User: The target is a ubiquitin-like protein from Bdelloidea.

Target sequence: MASNDNGNNTMIISIRLIRSFEHRNMRNLVLRSIDSSGQMTGKELKQRILTMLPNENLPPPFKTFSFDTLKIEHYPHQSKSNDVVIRRDGDDRLIIEDDKHLCDYNIVEGTEIAFFKYSDYEVYKKNPAMTMD

Starting antibody Fv, numbered sequentially along its heavy (H:) and light (L:) chains: VH: DVQLQESGPSLVKPSQTLSLTCSVTGDSITKLSLSWIRKFPGNRLEYMGFVHYSGKTAYNPSLKSRISITRDTSKNQYYLDLNSVTTEDTATYYCANYGFEYWGQGTLVTVSA VL: DIVLTQSPATLSVTPGNSVSLSCRASQSIEGVLHWYQQKSHESPRLLIKYANQRESGIPSRFSGSGSGTDFTLSINSVETEDFGMYFCQQKYLPPTTFGGGTKLEIK

Predicted complex (target, then binder):
Amino acid sequence: MASNDNGNNTMIISIRLIRSFEHRNMRNLVLRSIDSSGQMTGKELKQRILTMLPNENLPPPFKTFSFDTLKIEHYPHQSKSNDVVIRRDGDDRLIIEDDKHLCDYNIVEGTEIAFFKYSDYEVYKKNPAMTMD
Amino acid sequence: DVQLQESGPSLVKPSQTLSLTCSVTGDSITKLSLSWIRKFPGNRLEYMGFVHYSGKTAYNPSLKSRISITRDTSKNQYYLDLNSVTTEDTATYYCANYGFEYWGQGTLVTVSA
Amino acid sequence: DIVLTQSPATLSVTPGNSVSLSCRASQSIEGVLHWYQQKSHESPRLLIKYANQRESGIPSRFSGSGSGTDFTLSINSVETEDFGMYFCQQKYLPPTTFGGGTKLEIK
């Protein structure tokens, strides 16, 4: 039958907001009104999330943080990363570019996407604190 | 600068196929995603469909049984076909990029016996 | 489909005065509303994205506000080149839809 948010022409994806990699300061959002054809661009997805944040039940620092980068964390039915904070491999193919469409990345129902500040991610990659926890 | 220009017949008879061309200058359509939009008498705008720069399409469900959007990358052109037209398809037809930042000039198509 | 209702249908104004144009959505579209201008014999021109983000090259006298279902385009100190049609568009749920337009004309 139709999805929870208006039938088969939309899909549900989840967003992992990462404000701090080191302190694991993360929150999850669910987006329910995403065009299932994947014609939305990366820039449009960022804007959709940013316009949503003020009305979410989130700590105030999440509502003003300078999130700038989307990266696919997990496709449904695929293995999850061994880093519980963020998948660190595949930047060249999993970081969603502003001018590319979601369908270019094979984003489907249930895909999980991380949203974070890229400069913090680069620091984290050089010394990931949690590979041995 | 990317420029778009629609062309095609200004008069089409009912039950025929309306066929339009969108010609693109200033960039390759292998880098562009393009939409077709029409404006009816009385100023109502309707999104018709879109073609991704890979060639994949998505159509407004209201038109899905009648519409086809294709392209020829060697000519740098997009094509709109709308089958089985009626007088209710009389409109000004536009092509525009996916973000609707730049549009062609529009072409009026009248459907009349 | 999401219906956008624009009001008024026609707005008469003397250049130099300010105006506000309304767009109301049949359900919440959060902030995913865009504004276009279309002058006689021209194609539409994108003015504002996401309710309040002015496009490059658009004069600062144009501004937008609103979220949810009620949105406003404001033009401070209308200039003669501003007369024409104004349309809103939602890109929140497919298919994208447009309002019926407001004609801004000289008083």

Model: The structures and outcomes described come from a prediction model rather than measurement, and may not reflect real binding.

User: I'm worried H:Phe50Ser might wreck binding. Should I be?

Model: Yes, binding is predicted to worsen sharply. This CDR-H2 phenylalanine rests against the target's Gln39 and His101, whereas serine only grazes Gln39. H:Ser33 and H:Tyr98 also lose hold of His101, suggesting that the ring supports the surrounding contacts.

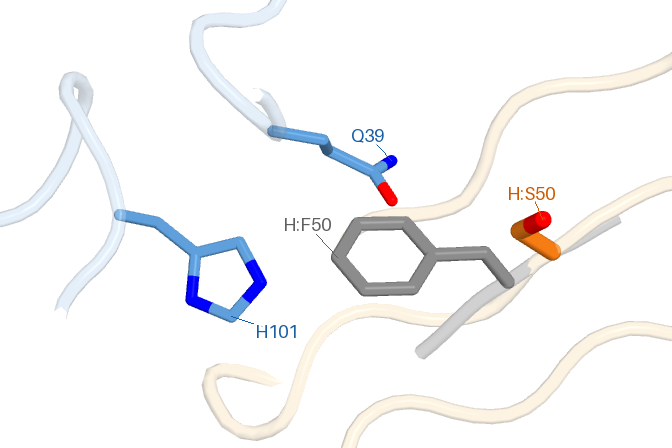
H:Phe50Ser near the target's Gln39 and His101, with the old side chain gray, the new one orange and target residues blue. These views use one predicted model apiece and draw its polar contacts as dashes; the text follows the consensus of the predictions, so the two can differ.

User: Can you tell me whether H:Leu34Trp makes a weaker binder?

Model: Not weaker; it is predicted to be stronger, and this candidate becomes the parent sequence. Neither side chain at this CDR-H1 position makes lasting contact with the target, so the effect is probably indirect. H:Tyr53 gains a hydrogen bond to the backbone of target His101, L:Pro94 reaches target Gln39, and L:Lys49 no longer sits near the like-charged target Lys43.

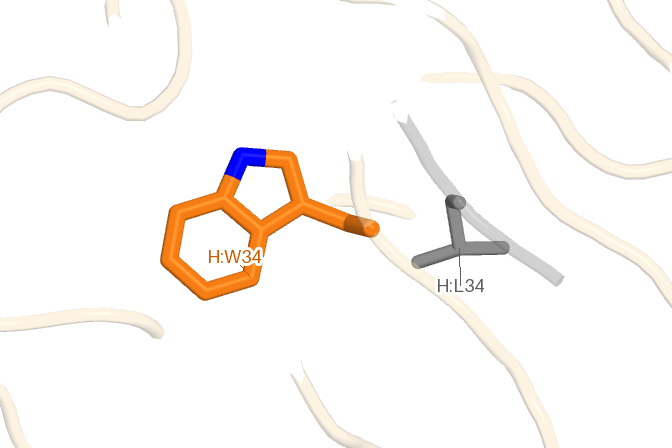
H:Leu34Trp, with no target residue close enough to draw.

User: What happens to affinity with L:Tyr50Thr + L:Tyr92His?

Model: Predicted affinity falls steeply. In CDR-L2, threonine keeps the contacts with target Gln47 and Thr51 and adds a hydrogen bond to Gln47, though L:Gln53 loses its own. In CDR-L3, histidine retains the backbone hydrogen bond to target Arg48 but gives up tyrosine's packing against Ser33 and Arg48 and its bond to Ser33. New salt bridges elsewhere apparently cannot compensate, and neither edit can be blamed alone.

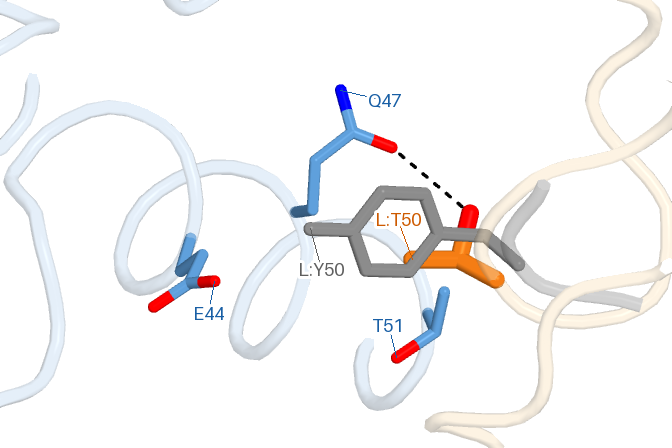
L:Tyr50Thr beside the target's Glu44, Gln47 and Thr51.

User: How does H:Leu32Ile + L:Leu93Ala look for binding?

Model: Unremarkable, with predicted binding about unchanged, so the parent sequence stays. Isoleucine in CDR-H1 loses leucine's contact with target Asp99. In CDR-L3, leucine only brushes target Thr10, Ser33 and Asp35, and alanine just brushes Ser33. Neither leucine seems essential.

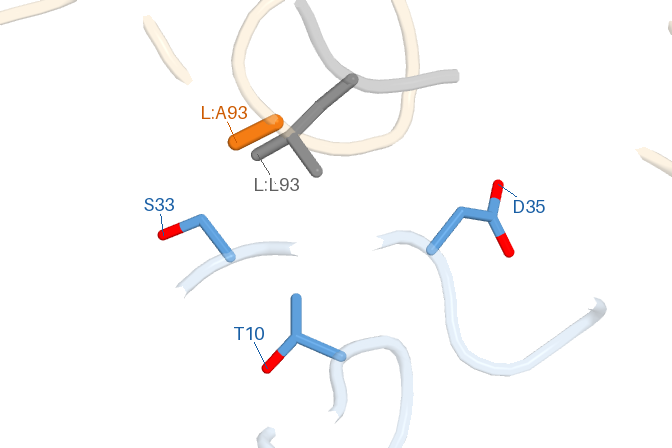
L:Leu93Ala near the target's Thr10, Ser33 and Asp35.

User: Does H:His52Tyr + L:Leu93Glu hurt binding?

Model: Yes, it hurts badly in the model. The CDR-H2 histidine lies against target His101 and hydrogen bonds to Asp104. The larger tyrosine meets Ser37 and Gln39 instead, as the binder shifts position. Glutamate gains a hydrogen bond to target Ser33, but H:Ser33 and H:Phe50 both lose His101. That disruption plausibly explains the drop, though either edit could contribute.

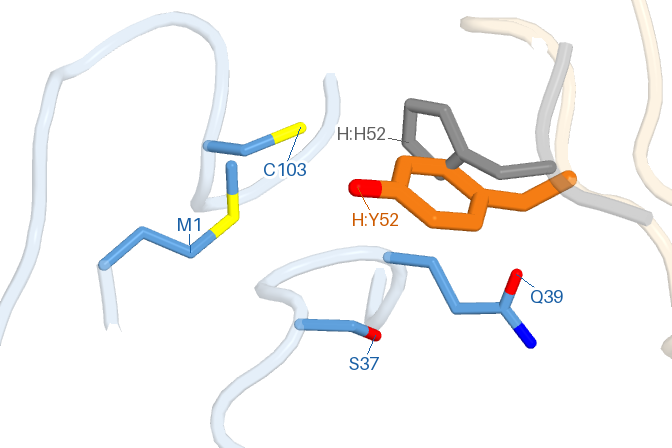
H:His52Tyr near the target's Ser37, Gln39 and Cys103, with the old binder laid onto the new pose.

User: True or false: the H:Ser33Ala candidate binds less tightly than the parent sequence.

Model: True, it is predicted to bind less tightly. This CDR-H1 serine hydrogen bonds to target His101, and alanine has no hydroxyl to do so. H:Phe50 and H:Tyr53 lose contacts with His101 too, so the small polar group may help position its neighbors.

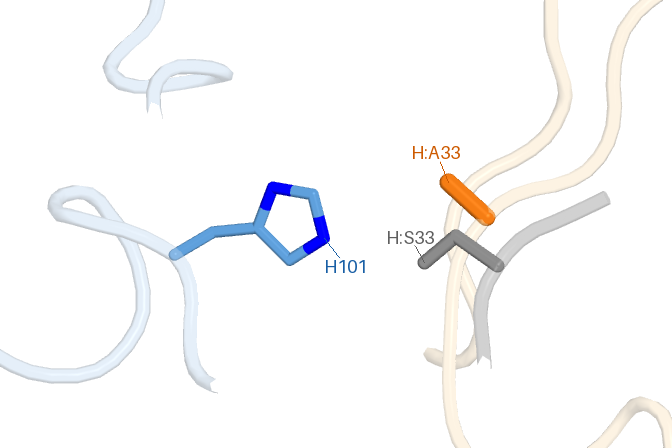
H:Ser33Ala beside the target's His101.

User: Should I worry about H:Phe50Ser now that the parent sequence carries H:Trp34?

Model: Yes, predicted binding again worsens greatly. Serine cannot fill the ring's place against target Gln39 and His101. The binder shifts, and H:Tyr53 loses target Lys100 and its bond to the His101 backbone. The tryptophan does not appear to make the ring dispensable.

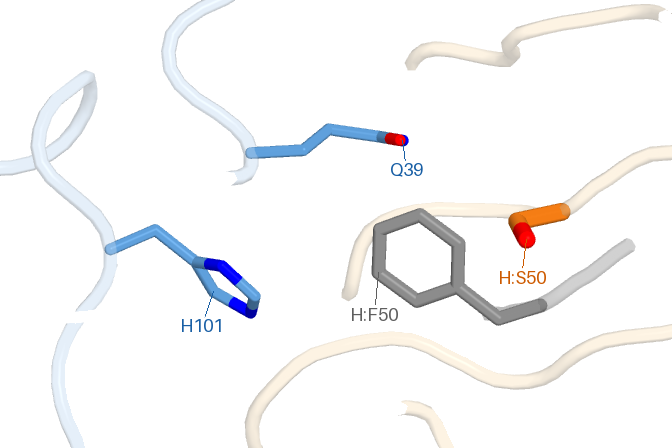
H:Phe50Ser in the H:Trp34 background, with the target's Gln39 and His101.

User: I'm wondering whether H:Glu101Asp + L:Pro94Arg makes a weaker binder.

Model: Yes, a weaker one is predicted. The CDR-H3 glutamate just reaches target Lys43, and the shorter aspartate has no stable contact. In CDR-L3, arginine forms a salt bridge with target Asp35 but loses proline's contact with Gln39. Proline's rigidity may be worth more than an exposed charge pair, but the edits are not separated.

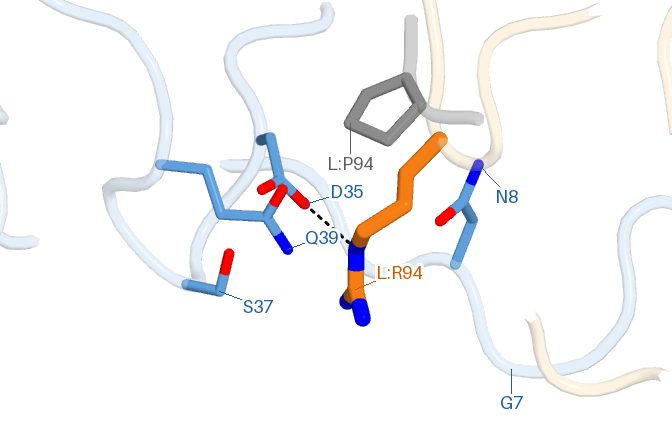
L:Pro94Arg near the target's Asp35, Ser37 and Gln39.

User: What happens to affinity when L:Tyr92Asp is introduced?

Model: Computed affinity falls. Aspartate forms a salt bridge with target Arg48, at the cost of tyrosine's packing and hydrogen bonds with Ser33 and Arg48. L:Val32 also leaves Arg48. This patch seems to prefer a broad ring to a complementary charge.

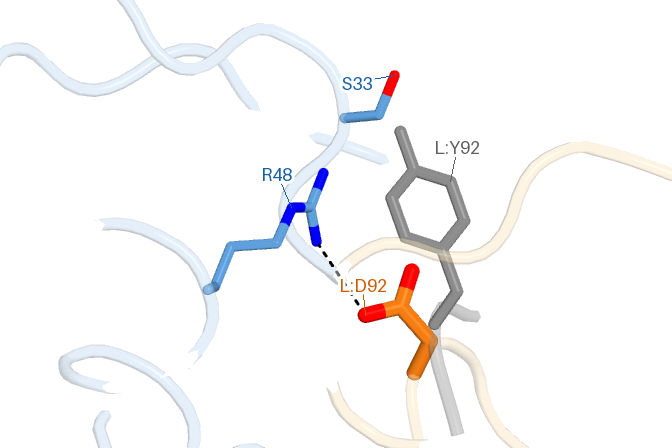
L:Tyr92Asp beside the target's Ser33 and Arg48.

User: How does H:Ala58Tyr + H:Tyr98His look?

Model: Neutral, with predicted binding much the same, and it is not carried forward. In CDR-H2, the new tyrosine touches target Gln39, where alanine touches Met1. In CDR-H3, histidine stays against target His101 but loses Thr41 and the hydrogen bonds to Glu44 and the Gln39 backbone. Either those contacts are dispensable or H:Tyr58 makes up for them.

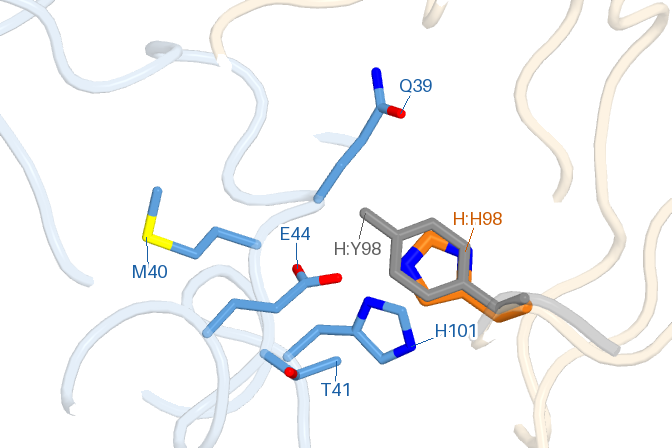
H:Tyr98His among the target's Gln39, Thr41, Glu44 and His101.

User: Does H:Ala58Tyr + H:Tyr98Asn hurt binding?

Model: Yes, the predicted damage is large. H:Tyr58 now lies along target Ser37, Gly38 and Gln39 and bonds to the Ser37 backbone, but asparagine only skims Gln39, Thr41, Glu44 and His101. This candidate differs from the previous one only at H:98, which suggests that an aromatic ring against target His101 matters there.

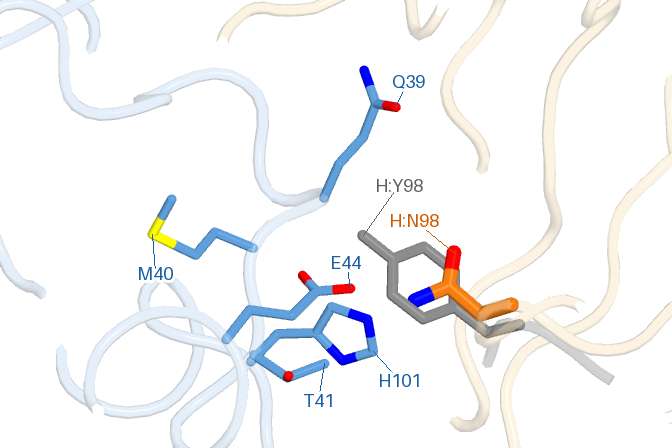
H:Tyr98Asn among the target's Gln39, Thr41, Glu44 and His101.

User: True or false: H:Phe50Asp binds less tightly than the parent sequence.

Model: True, far less tightly in the prediction. Aspartate hydrogen bonds to target Gln39 but provides none of the ring's packing, and H:His52 loses its bond to target Asp104. As with serine, a small polar group seems a poor substitute for aromatic bulk.

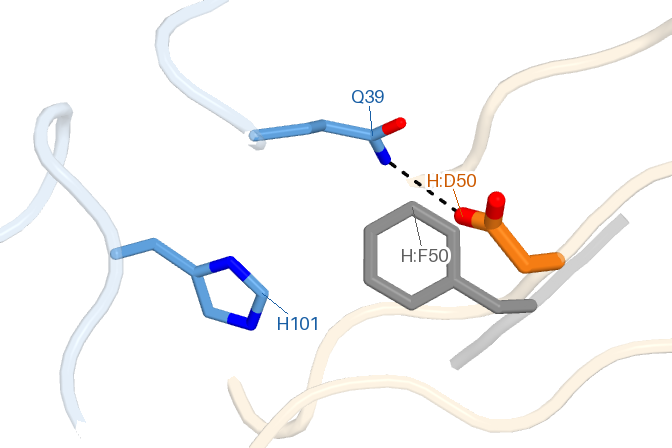
H:Phe50Asp near the target's Gln39 and His101.

User: I'm worried H:Tyr53Leu + H:Glu101Trp might ruin binding. Should I be?

Model: Yes, binding is expected to be much worse. The CDR-H2 tyrosine spans target Lys100, His101 and Asp104, hydrogen bonding to Asp104 and the His101 backbone. Leucine keeps only Lys100. Tryptophan finds no lasting partner, and H:Tyr98 loses its hydrogen bonds. The missing tyrosine is a plausible cause, though it is not tested alone.

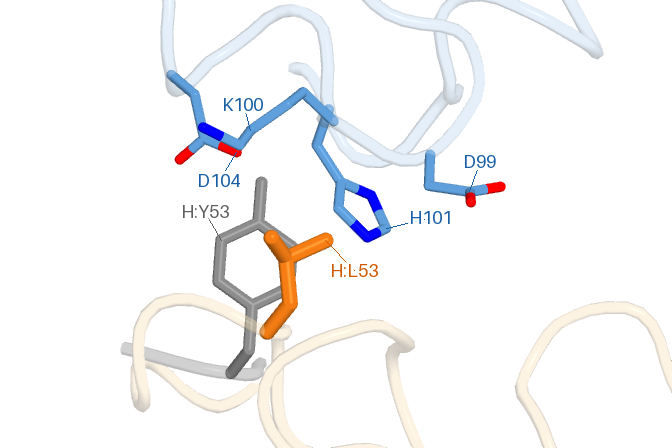
H:Tyr53Leu beside the target's Lys100, His101 and Asp104.

User: Could you tell me if L:Leu93Asn makes a weaker binder?

Model: Yes, it is modelled as weaker. Asparagine turns a glancing contact with target Ser33 into a hydrogen bond, but L:Tyr92 loses its own bond to that serine, L:Pro94 leaves target Gln39, and H:Phe50 leaves target His101. The new bond may come at its neighbors' expense.

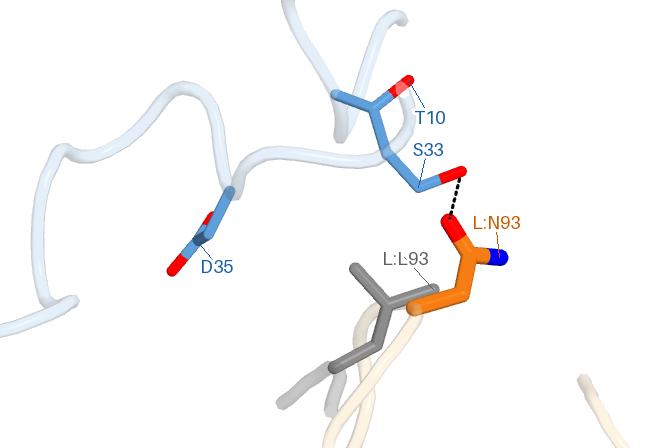
L:Leu93Asn near the target's Thr10, Ser33 and Asp35.

User: What happens to affinity with H:Leu32Lys + H:Gly99Leu?

Model: Predicted affinity rises, and this candidate becomes the parent sequence. Lysine keeps the contact with target Asp99, without a salt bridge. In CDR-H3, leucine nestles against Lys43 and Glu44 on the target's helix, where glycine makes no regular contact. H:Glu101 gains a salt bridge with Lys43, although H:Tyr53 and H:Tyr98 lose their bonds to the His101 backbone and Glu44, respectively. Filling that space may help, but the credit belongs to the pair.

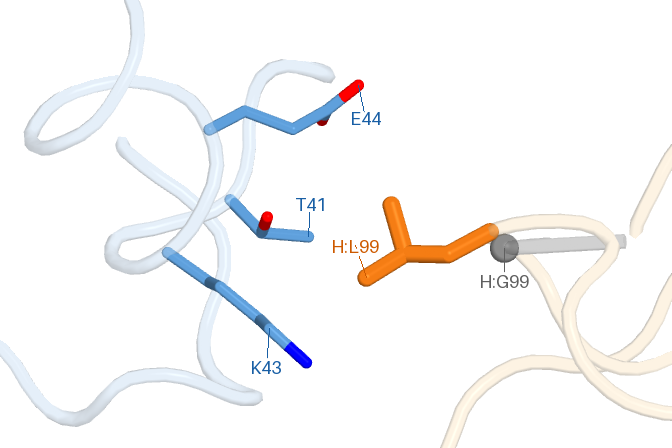
H:Gly99Leu beside the target's Thr41, Lys43 and Glu44.

User: How does L:Tyr92Phe look for binding?

Model: Predicted binding holds about steady, so the edit is not kept. Phenylalanine still rests against target Ser33 and Arg48, although the backbone hydrogen bond to Arg48 goes. Set beside the histidine and aspartate candidates, this suggests that the larger, less polar ring matters more than its hydroxyl.

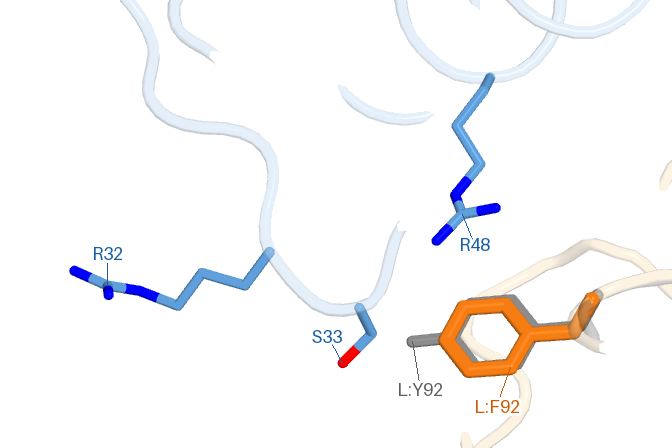
L:Tyr92Phe near the target's Arg32, Ser33 and Arg48.

User: Which design is best overall, and what does this target want?

Model: The best carries H:Leu32Lys + H:Leu34Trp + H:Gly99Leu. It is predicted to bind far better than the start, with a confidently modelled interface.

Final sequence: VH: DVQLQESGPSLVKPSQTLSLTCSVTGDSITKKSWSWIRKFPGNRLEYMGFVHYSGKTAYNPSLKSRISITRDTSKNQYYLDLNSVTTEDTATYYCANYLFEYWGQGTLVTVSA VL: DIVLTQSPATLSVTPGNSVSLSCRASQSIEGVLHWYQQKSHESPRLLIKYANQRESGIPSRFSGSGSGTDFTLSINSVETEDFGMYFCQQKYLPPTTFGGGTKLEIK

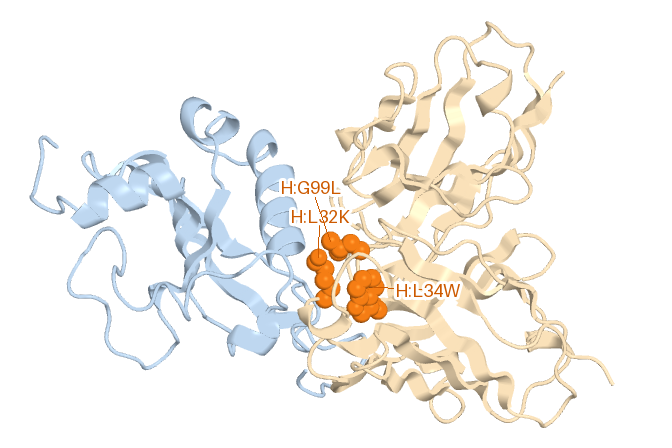
The final complex, with the target pale blue, the binder pale orange and side chains that differ from the start as orange spheres.

The predictions favor surrounding target His101 with aromatic rings at H:Phe50, H:His52, H:Tyr53 and H:Tyr98, plus the hydroxyl of H:Ser33. H:His52 and H:Tyr53 also supply hydrogen bonds to target Asp104, and H:Trp34 seems to help indirectly.

Along the target's helix, they favor H:Leu99 against Lys43 and Glu44, introduced together with H:Lys32. Salt bridges from H:Glu101 and L:Lys91 reach those same helix residues, while L:Tyr50 and L:Gln53 meet Gln47. Target Arg48 suits tyrosine or phenylalanine at L:92.

They disfavor small polar replacements at H:50, H:98 and L:92, and polar side chains at L:93. On this target, a new hydrogen bond or salt bridge repeatedly fails to make up for lost ring packing in the predictions.